Substitutions in a helical minibinder against an ABM domain-containing protein

The starting design is a 64-residue minibinder that lays two helices against its target, an ABM domain-containing protein from Gammaproteobacteria. Every structure and binding outcome here is computed, and none is measured.

Target sequence: MAILELVTFKLAAGISNTEFLAENEKLNNWVKSQPGFEYRALAQAEDGSWTDTVFWQNMENASAAQQSFGEEPSLQGMMKVIDMESVKVDHQQIHTMQAPA

Starting binder sequence: SELEELIDIYERILRAIRKVKREIEELDPGDEEERERLIERLNYYLNLAGQIYRRIEREIEKQQ

The two are predicted to dock like this:
């Protein structure tokens, strides 16, 4: 069953969008090689918080990526720039997905 | 140092764990949907803490 992984968070105090986006490039490079990865969109709300949406082929793939995220040395910087206490994670079943014709 | 950075990350995760545990304890009885969301957050943090802890162990071994 295809999965939408929804993560919301704020940046740690004193971290700029530029600093965060530099770390995001490393996350892009890592996540695109994960088994079952399909799509990712990173967006920022008006209040400055971020929403990271990832599409996985199934929950097993999403879970495996989550279990390896902290082990990946290139993602250590990402963990420093995020306010860990602000992180919310949700996994939802995808029933439909439509792209433009 | 690498070890100091990992310990700092680990401690921030532990604070997140304590915060979500308090939220679970303070949740109104019968709010099952919110309880499930908070438990998912707790599991996320516990898993990440375990990953960082193992990296800390390896870093200590390298300094022997």
């Amino acid at each position: 069953m295809a999965i939408l992984e929804l993560v919301t968070f704020k940046l740690a105090a004193g971290i700029s969008n530029t600093e965060f986006l530099a770390e995001n490039e490393k996350l892009n490079n890592w996540v695109k090689s994960q088994p079952g990865f399909e799509y990712r969109a990173l967006a920022q709300a008006e209040d400055g918080s971020w929403t990271d949406t990832v599409f996985w082929q199934n929950m097993e793939n999403a879970s495996a990526a989550q279990q390896s995220f902290g082990e990946e040395p290139s993602l250590q910087g990402m963990m420093k720039v995020i306010d860990m206490e602000s992180v919310k994670v949700d996994h939802q079943q995808i029933h439909t997905m439509q792209a433009p014709a | 140092s690498e070890l100091e950075e990992l310990i700092d990350i680990y401690e921030r995760i532990l604070r997140a764990i304590r915060k979500v545990k308090r939220e679970i304890e303070e949740l109104d009885p019968g709010d099952e949907e919110e309880r499930e969301r908070l438990i998912e957050r707790l599991n996320y943090y516990l898993n990440l803490a375990g990953q960082i802890y193992r990296r800390i162990e390896r870093e200590i071994e390298k300094q022997q």

The binder's first helix runs past target residues Gln76, Met79, Lys80, Met84 and Glu85. Its second helix reaches from the target's strand around Val87 to His91 across to the helical stretch from Gln66 to Glu71. Each trial is made from, and compared with, the best design so far, called the incumbent. All substitutions are in the binder.

Trial 1 is Leu48→Ile, which is predicted to be detrimental to binding. Leu48, in the second helix, packs against target Met84, whereas isoleucine only grazes Met79 and Met84. The two side chains are equally large and hydrophobic, but isoleucine branches nearer the backbone, so shape probably matters here. Leucine stays.

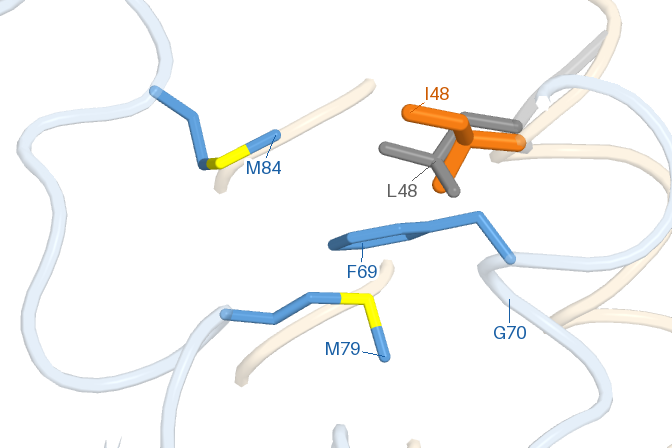
Leu48→Ile near target Phe69, Met79 and Met84, with the old side chain gray, the new one orange and target residues blue. Each close-up shows one of several predicted models, with close polar atoms joined by dashes; a bond that most other predictions lack is treated as absent in the text.

Trial 2 combines Arg12→Glu and Arg55→Tyr, and the pair should make binding much weaker. In the first helix, Arg12 hydrogen-bonds to the backbone of target Lys80 and rests against Lys80 and Met84. In the second, Arg55 lies along target Glu71 and hydrogen-bonds to Gln76 and the Gly70 backbone. The variant has no reliable modelled placement, so its contacts cannot be read, and neither substitution can be blamed alone. Both are discarded.

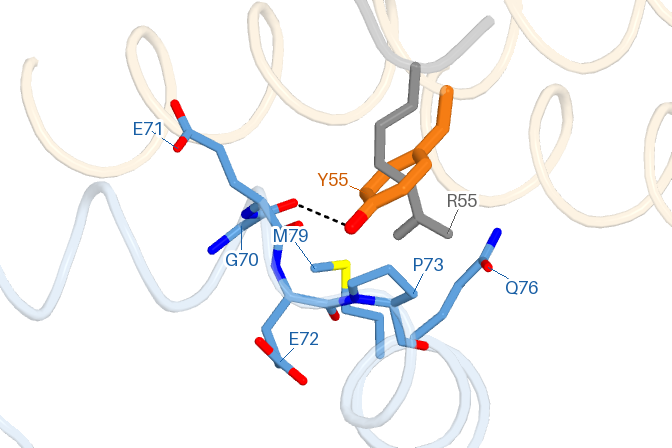
Arg55→Tyr beside target Gly70, Glu71 and Gln76.

Trial 3 is Lys21→Glu, after which predicted binding is essentially unaltered. This first-helix position makes no lasting contact with the target as either residue, which probably explains why even a charge reversal passes unnoticed. The incumbent stands.

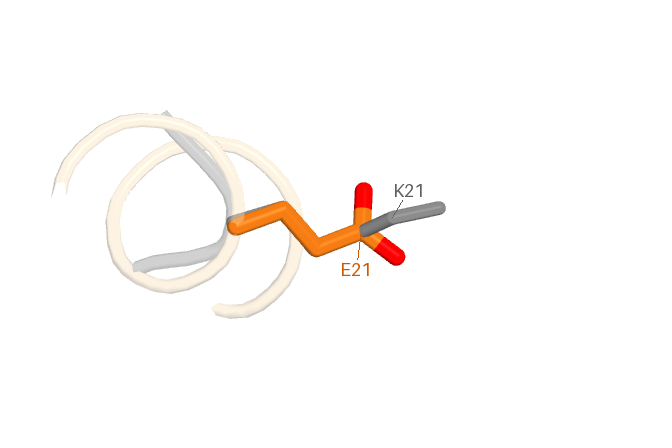
Lys21→Glu, with no target residue close enough to draw.

Trial 4 is Gln51→Tyr, and this variant is expected to bind far worse. From the second helix, Gln51 hydrogen-bonds to the target backbone at Gln66, Gln67, Phe69, Gly70 and Glu71. Tyrosine packs on Gln66, Gln67 and Gly70 but makes none of those bonds. Although binder Tyr44 and Arg55 pick up contacts, Leu48 loses target Met84 and Ile52 loses Gly70. A bulky, rigid ring may fit this spot poorly and displace its neighbours. Glutamine stays.

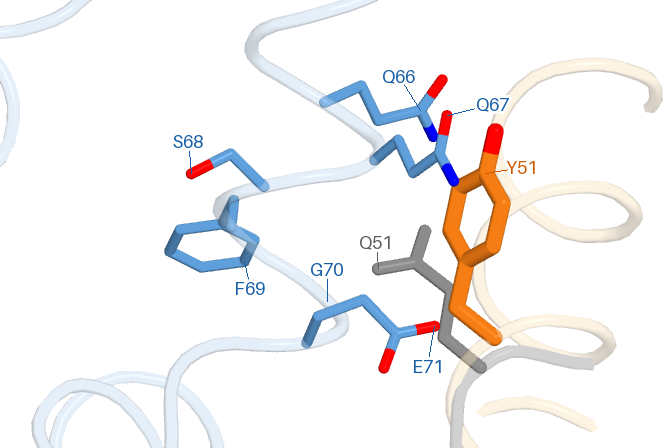
Gln51→Tyr against the target stretch from Gln66 to Glu71.

Trial 5 is Leu48→Ala, and as far as predicted binding goes, it is severely detrimental. Leucine reaches target Met84, but with alanine the binder cannot be placed with confidence. A lone methyl group presumably leaves a hydrophobic space unfilled, a greater disturbance than reshaping the side chain to isoleucine. The substitution is dropped.

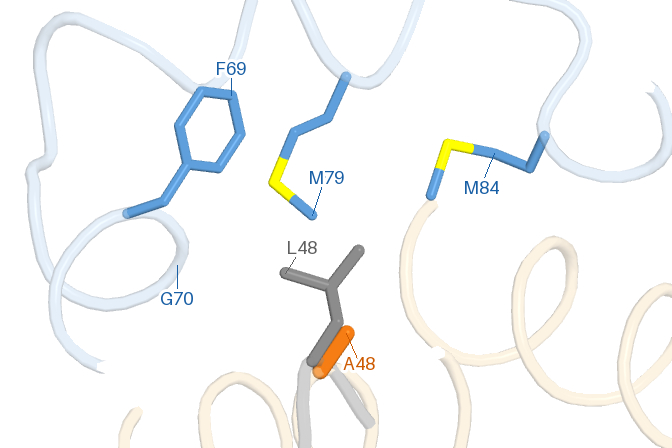
Leu48→Ala facing target Phe69, Met79 and Met84.

Trial 6 is Glu40→Arg, which should make little difference to binding. Glu40, in the second helix, hydrogen-bonds to target His91 but sits near the like charge of Asp90. Arginine removes the repulsion, gives up the bond and only brushes Asp90, while binder Arg41 gains a bond to the backbone of target Glu85. Gains and losses may cancel, and the incumbent is retained.

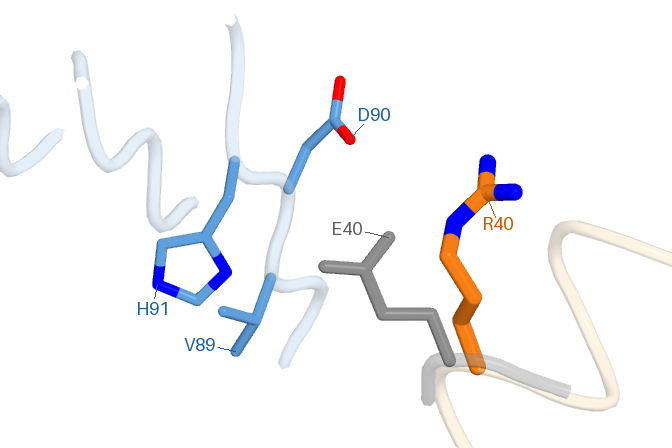
Glu40→Arg near target Val89, Asp90 and His91.

Trial 7 combines Glu36→Arg and Tyr44→Phe, both in the second helix, and predicted binding is enhanced. Glu36 has no steady partner, whereas arginine forms a salt bridge with target Asp90. Phe44 keeps the tyrosine's packing on target Gln66, Val87 and Val89, suggesting that the ring suffices without its hydroxyl. Binder Ala16 also gains packing on target Met84, and Glu40 on Val89 and His91. The salt bridge is a plausible cause, but the trial does not separate the two substitutions. Both enter the new incumbent.

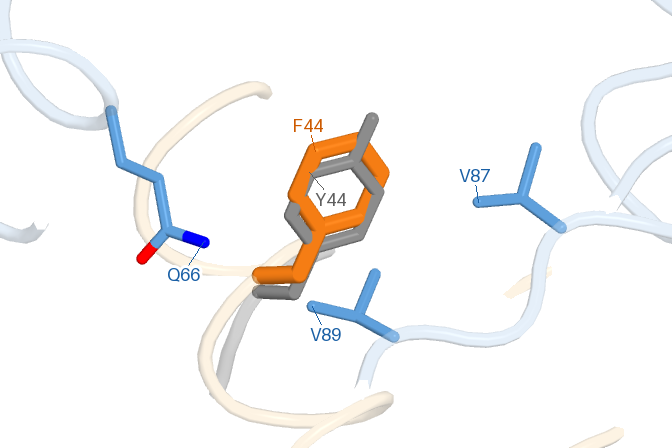
Tyr44→Phe against target Gln66, Val87 and Val89.

Trial 8 combines Arg12→Leu and Leu48→Lys, and the variant is predicted to bind far worse. In the current incumbent, Arg12 hydrogen-bonds to the backbone of target Met79, and Leu48 nestles among Phe69, Met79 and Met84. No trustworthy arrangement emerges for the variant. Burying a charge among those hydrophobic residues would be costly, and position 48 has already proved sensitive, but a contribution from position 12 cannot be excluded. Neither substitution is kept.

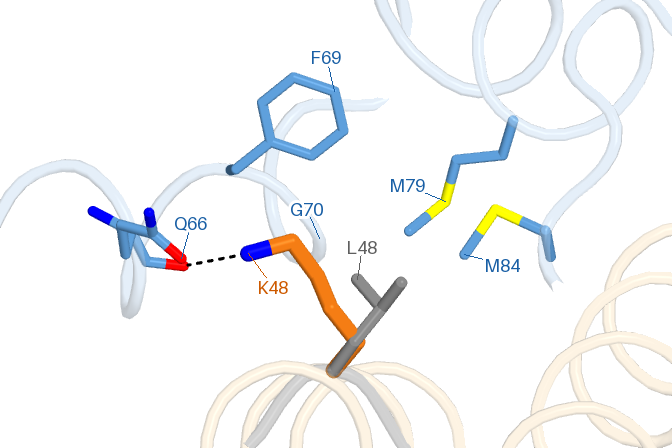
Leu48→Lys among target Phe69, Met79 and Met84.

Trial 9 is Glu32→Ile, which is predicted to be neutral for binding. Neither side chain at this second-helix position engages the target steadily. Added hydrophobicity offers little to an interface when it has nothing to pack against, and the incumbent is unchanged.

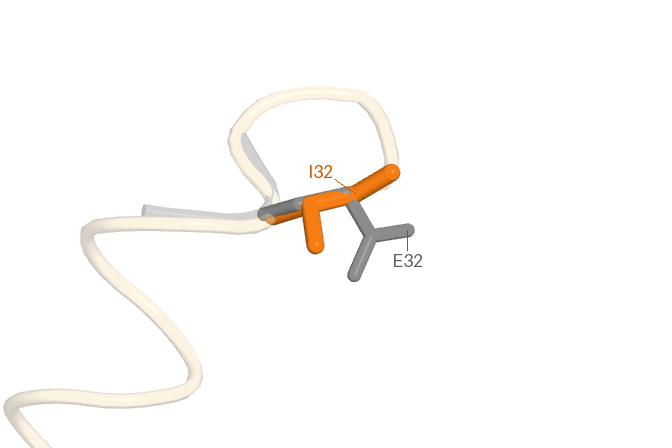
Glu32→Ile, with no target residue near enough to show.

Trial 10 is Glu4→Asp, which should leave binding about the same. It shortens an acidic side chain early in the first helix, where neither version holds a contact with the target. Glutamate stays.

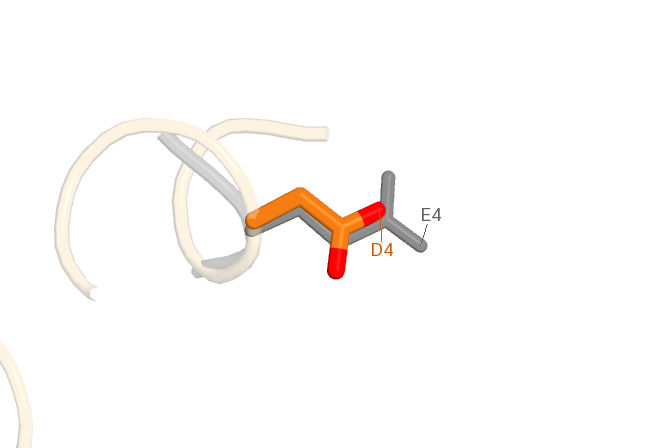
Glu4→Asp, with no target residue within drawing range.

Trial 11 is Asn47→Phe, following which predicted binding is sharply reduced. Asn47, in the second helix, hydrogen-bonds to target Gln66 in the incumbent, while phenylalanine instead leans on Gln67. Binder Ile13 loses target Met84, and Glu40 loses Val89 and its bond to the His91 backbone, although Arg15 and Lys19 gain contacts with Glu85. Such distant changes suggest that a large ring at this polar spot shifts the whole binder. Asparagine stays.

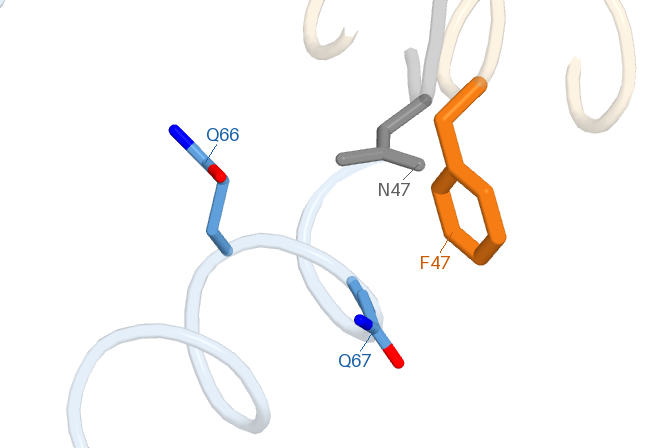
Asn47→Phe beside target Gln66 and Gln67.

Trial 12 is Glu5→Asp, and the variant is expected to bind much as the incumbent does. From the first helix, Glu5 hydrogen-bonds to target Gln76 and both packs on and forms a salt bridge with Lys80. The shorter aspartate retains only the salt bridge, so the other contacts appear dispensable. The substitution is not adopted.

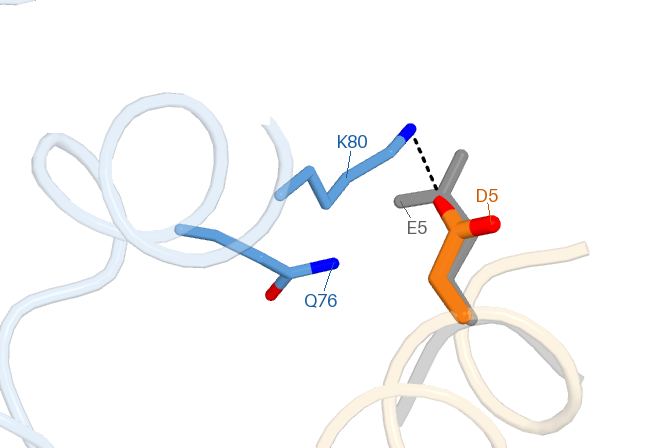
Glu5→Asp near target Gln76 and Lys80.

Trial 13 is Lys62→Arg, and for predicted binding it is neutral. One positive side chain replaces another near the end of the second helix, and neither has a stable partner on the target. The incumbent stands.

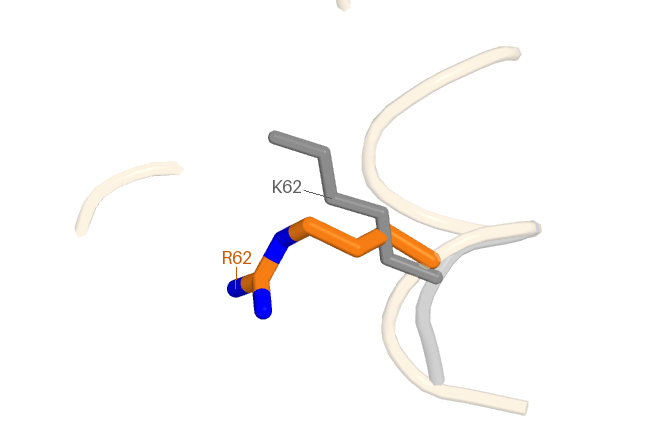
Lys62→Arg, with no target residue close enough to appear.

Trial 14 is Tyr45→Lys, which should make binding tighter. Tyr45, in the second helix, hydrogen-bonds to the backbone of target Met84 and Val87 and packs on both. Lysine keeps those bonds and the Val87 packing, and its charged amino group may suit backbone carbonyl oxygens better than a hydroxyl does.

The surroundings also change, so that explanation is tentative. Binder Lys19 gains contacts with target Glu85, while Arg15 loses its salt bridge there and Arg12 loses its bond to the Met79 backbone. Binder Arg41 lets go of the Val87 backbone and now sits near the like charge of target Lys88. Lys45 joins the incumbent.

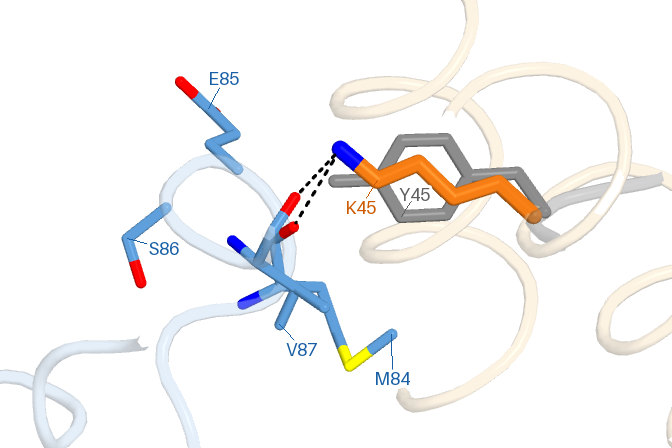
Tyr45→Lys beside target Met84, Glu85 and Val87.

Trial 15 is Arg41→Thr, and predicted binding is enhanced. Arg41, in the second helix, packs on target Lys88 at the price of bringing positive charges together. Threonine preserves the packing and hydrogen-bonds to the backbone of Val89. Binder Glu23 now forms a salt bridge with Lys88, Leu38 packs on it, and Arg37 packs on Asp90, although Lys19 loses its bond to the Glu85 backbone. A small, uncharged side chain probably lets the binder settle closer to this strand. Thr41 is carried forward.

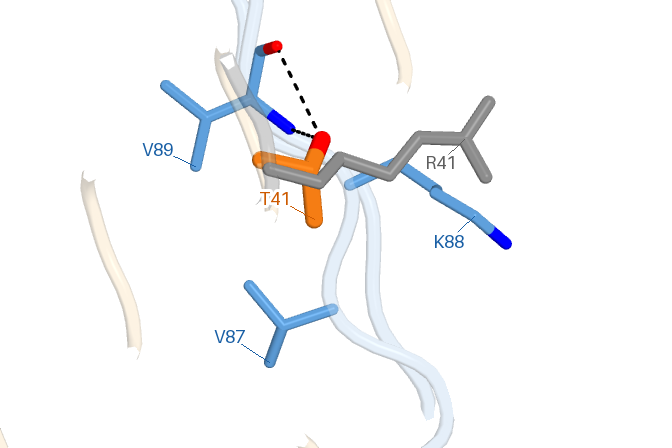
Arg41→Thr against target Val87, Lys88 and Val89.

Trial 16 repeats Glu5→Asp on the updated incumbent, and the variant is predicted to bind no differently. Aspartate again keeps the salt bridge to target Lys80 while losing the packing there and the bond to Gln76. Either acid seems adequate, and glutamate remains.

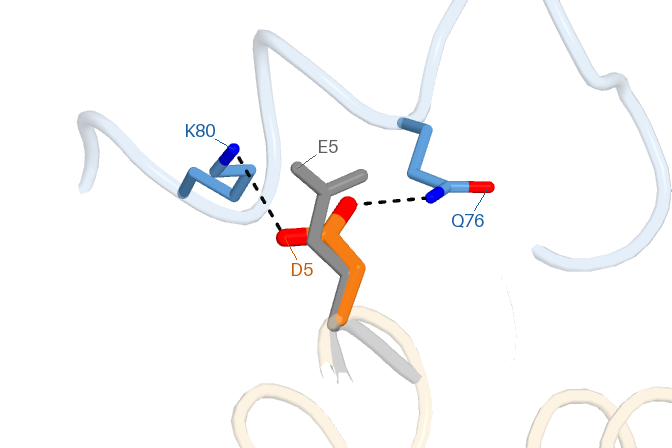
Glu5→Asp with target Gln76 and Lys80.

Trial 17 is Arg12→Met, which is neutral as far as modelled binding goes. By now Arg12 only skims target Met79, Lys80, Ile82 and Met84, and methionine likewise skims Met79 and Met84. Packing on Met84 passes from binder Ile13 to Leu48. Arginine appears unnecessary in this incumbent, though that does not settle its role in the earlier paired substitutions. Methionine is not adopted.

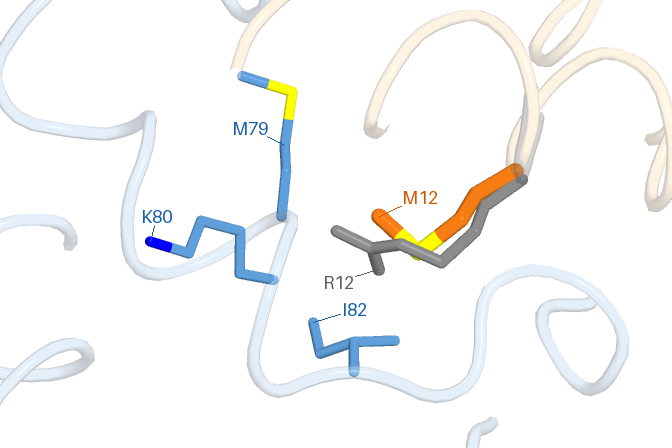
Arg12→Met near target Met79, Lys80 and Ile82.

Trial 18 is Glu40→Phe, which should make binding neither tighter nor weaker. Phenylalanine packs on target Val89, Asp90 and His91, removing the repulsion with Asp90 but also glutamate's hydrogen bonds to His91. Binder Ile13 loses target Met84, and Phe44 loses Val87. As with arginine here, the changes seem to balance, and Glu40 stays.

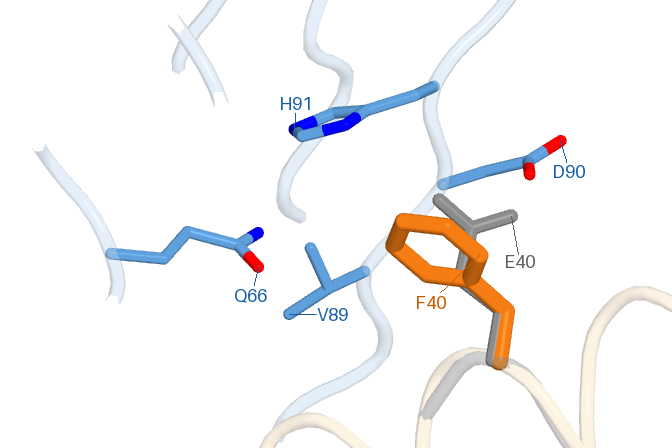
Glu40→Phe against target Val89, Asp90 and His91.

Trial 19 is Gln51→Lys, following which predicted binding is about the same. Lysine gives up glutamine's backbone bonds but keeps its packing on target Gln67, Gly70 and Glu71, hydrogen-bonds to Gln67 and forms a salt bridge with Glu71. Binder Arg54 loses its own bridge to Glu71, and Ile52 and Arg55 lose contacts with Gly70. The backbone bonds therefore seem replaceable by a flexible polar side chain, which tyrosine is not. Glutamine is retained.

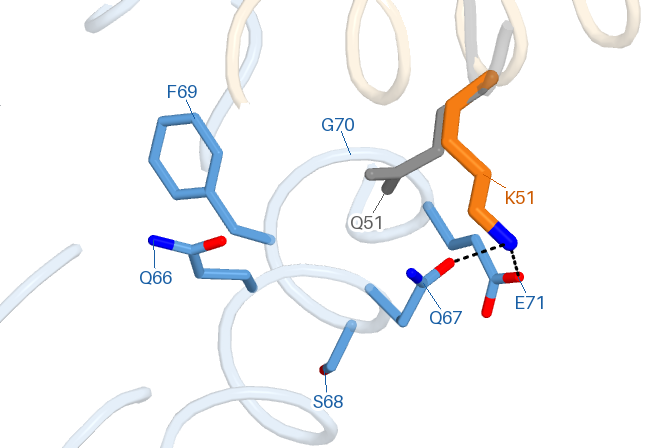
Gln51→Lys beside target Gln67, Gly70 and Glu71.

The best design overall carries Glu36→Arg, Arg41→Thr, Tyr44→Phe and Tyr45→Lys. It is predicted to bind far better than the start, and its interface is modelled with confidence.

Final binder sequence: SELEELIDIYERILRAIRKVKREIEELDPGDEEERRRLIETLNFKLNLAGQIYRRIEREIEKQQ

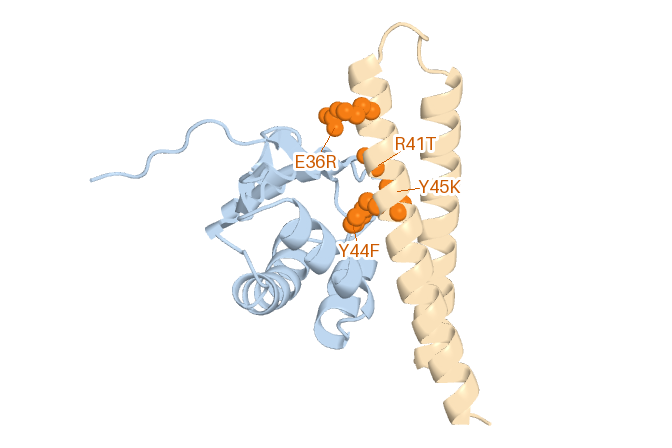
The final complex, with the target pale blue, the binder pale orange and side chains that differ from the start as orange spheres.

The predictions favor a well-fitted hydrophobic centre, with leucine at binder position 48 facing target Phe69 and Met79. Ile9, Ile13 and Ile52 add packing on Met79 or Met84, though they are not varied here. Along the target's strand, the favored binder has lysine at 45 bonding to the Met84 and Val87 backbone, and a small, uncharged threonine at 41 beside Lys88. It also has an aromatic ring at 44 over Val87 and Val89 and arginine at 36 opposite Asp90, a pair supported only jointly.

Near target Gln66 to Glu71, the predictions favor slim polar side chains: asparagine at binder position 47, and glutamine or lysine at 51. Binder Arg54, Arg55 and Arg58 face the acidic Glu71, and either acid at 5 pairs with target Lys80. Position 40 tolerates varied chemistry, while the substitutions tried at 4, 21, 32 and 62 offer no predicted gain. The things to avoid are aromatic rings at 47 or 51, a smaller, β-branched or probably charged residue at 48, and a positive charge at 41 crowding target Lys88.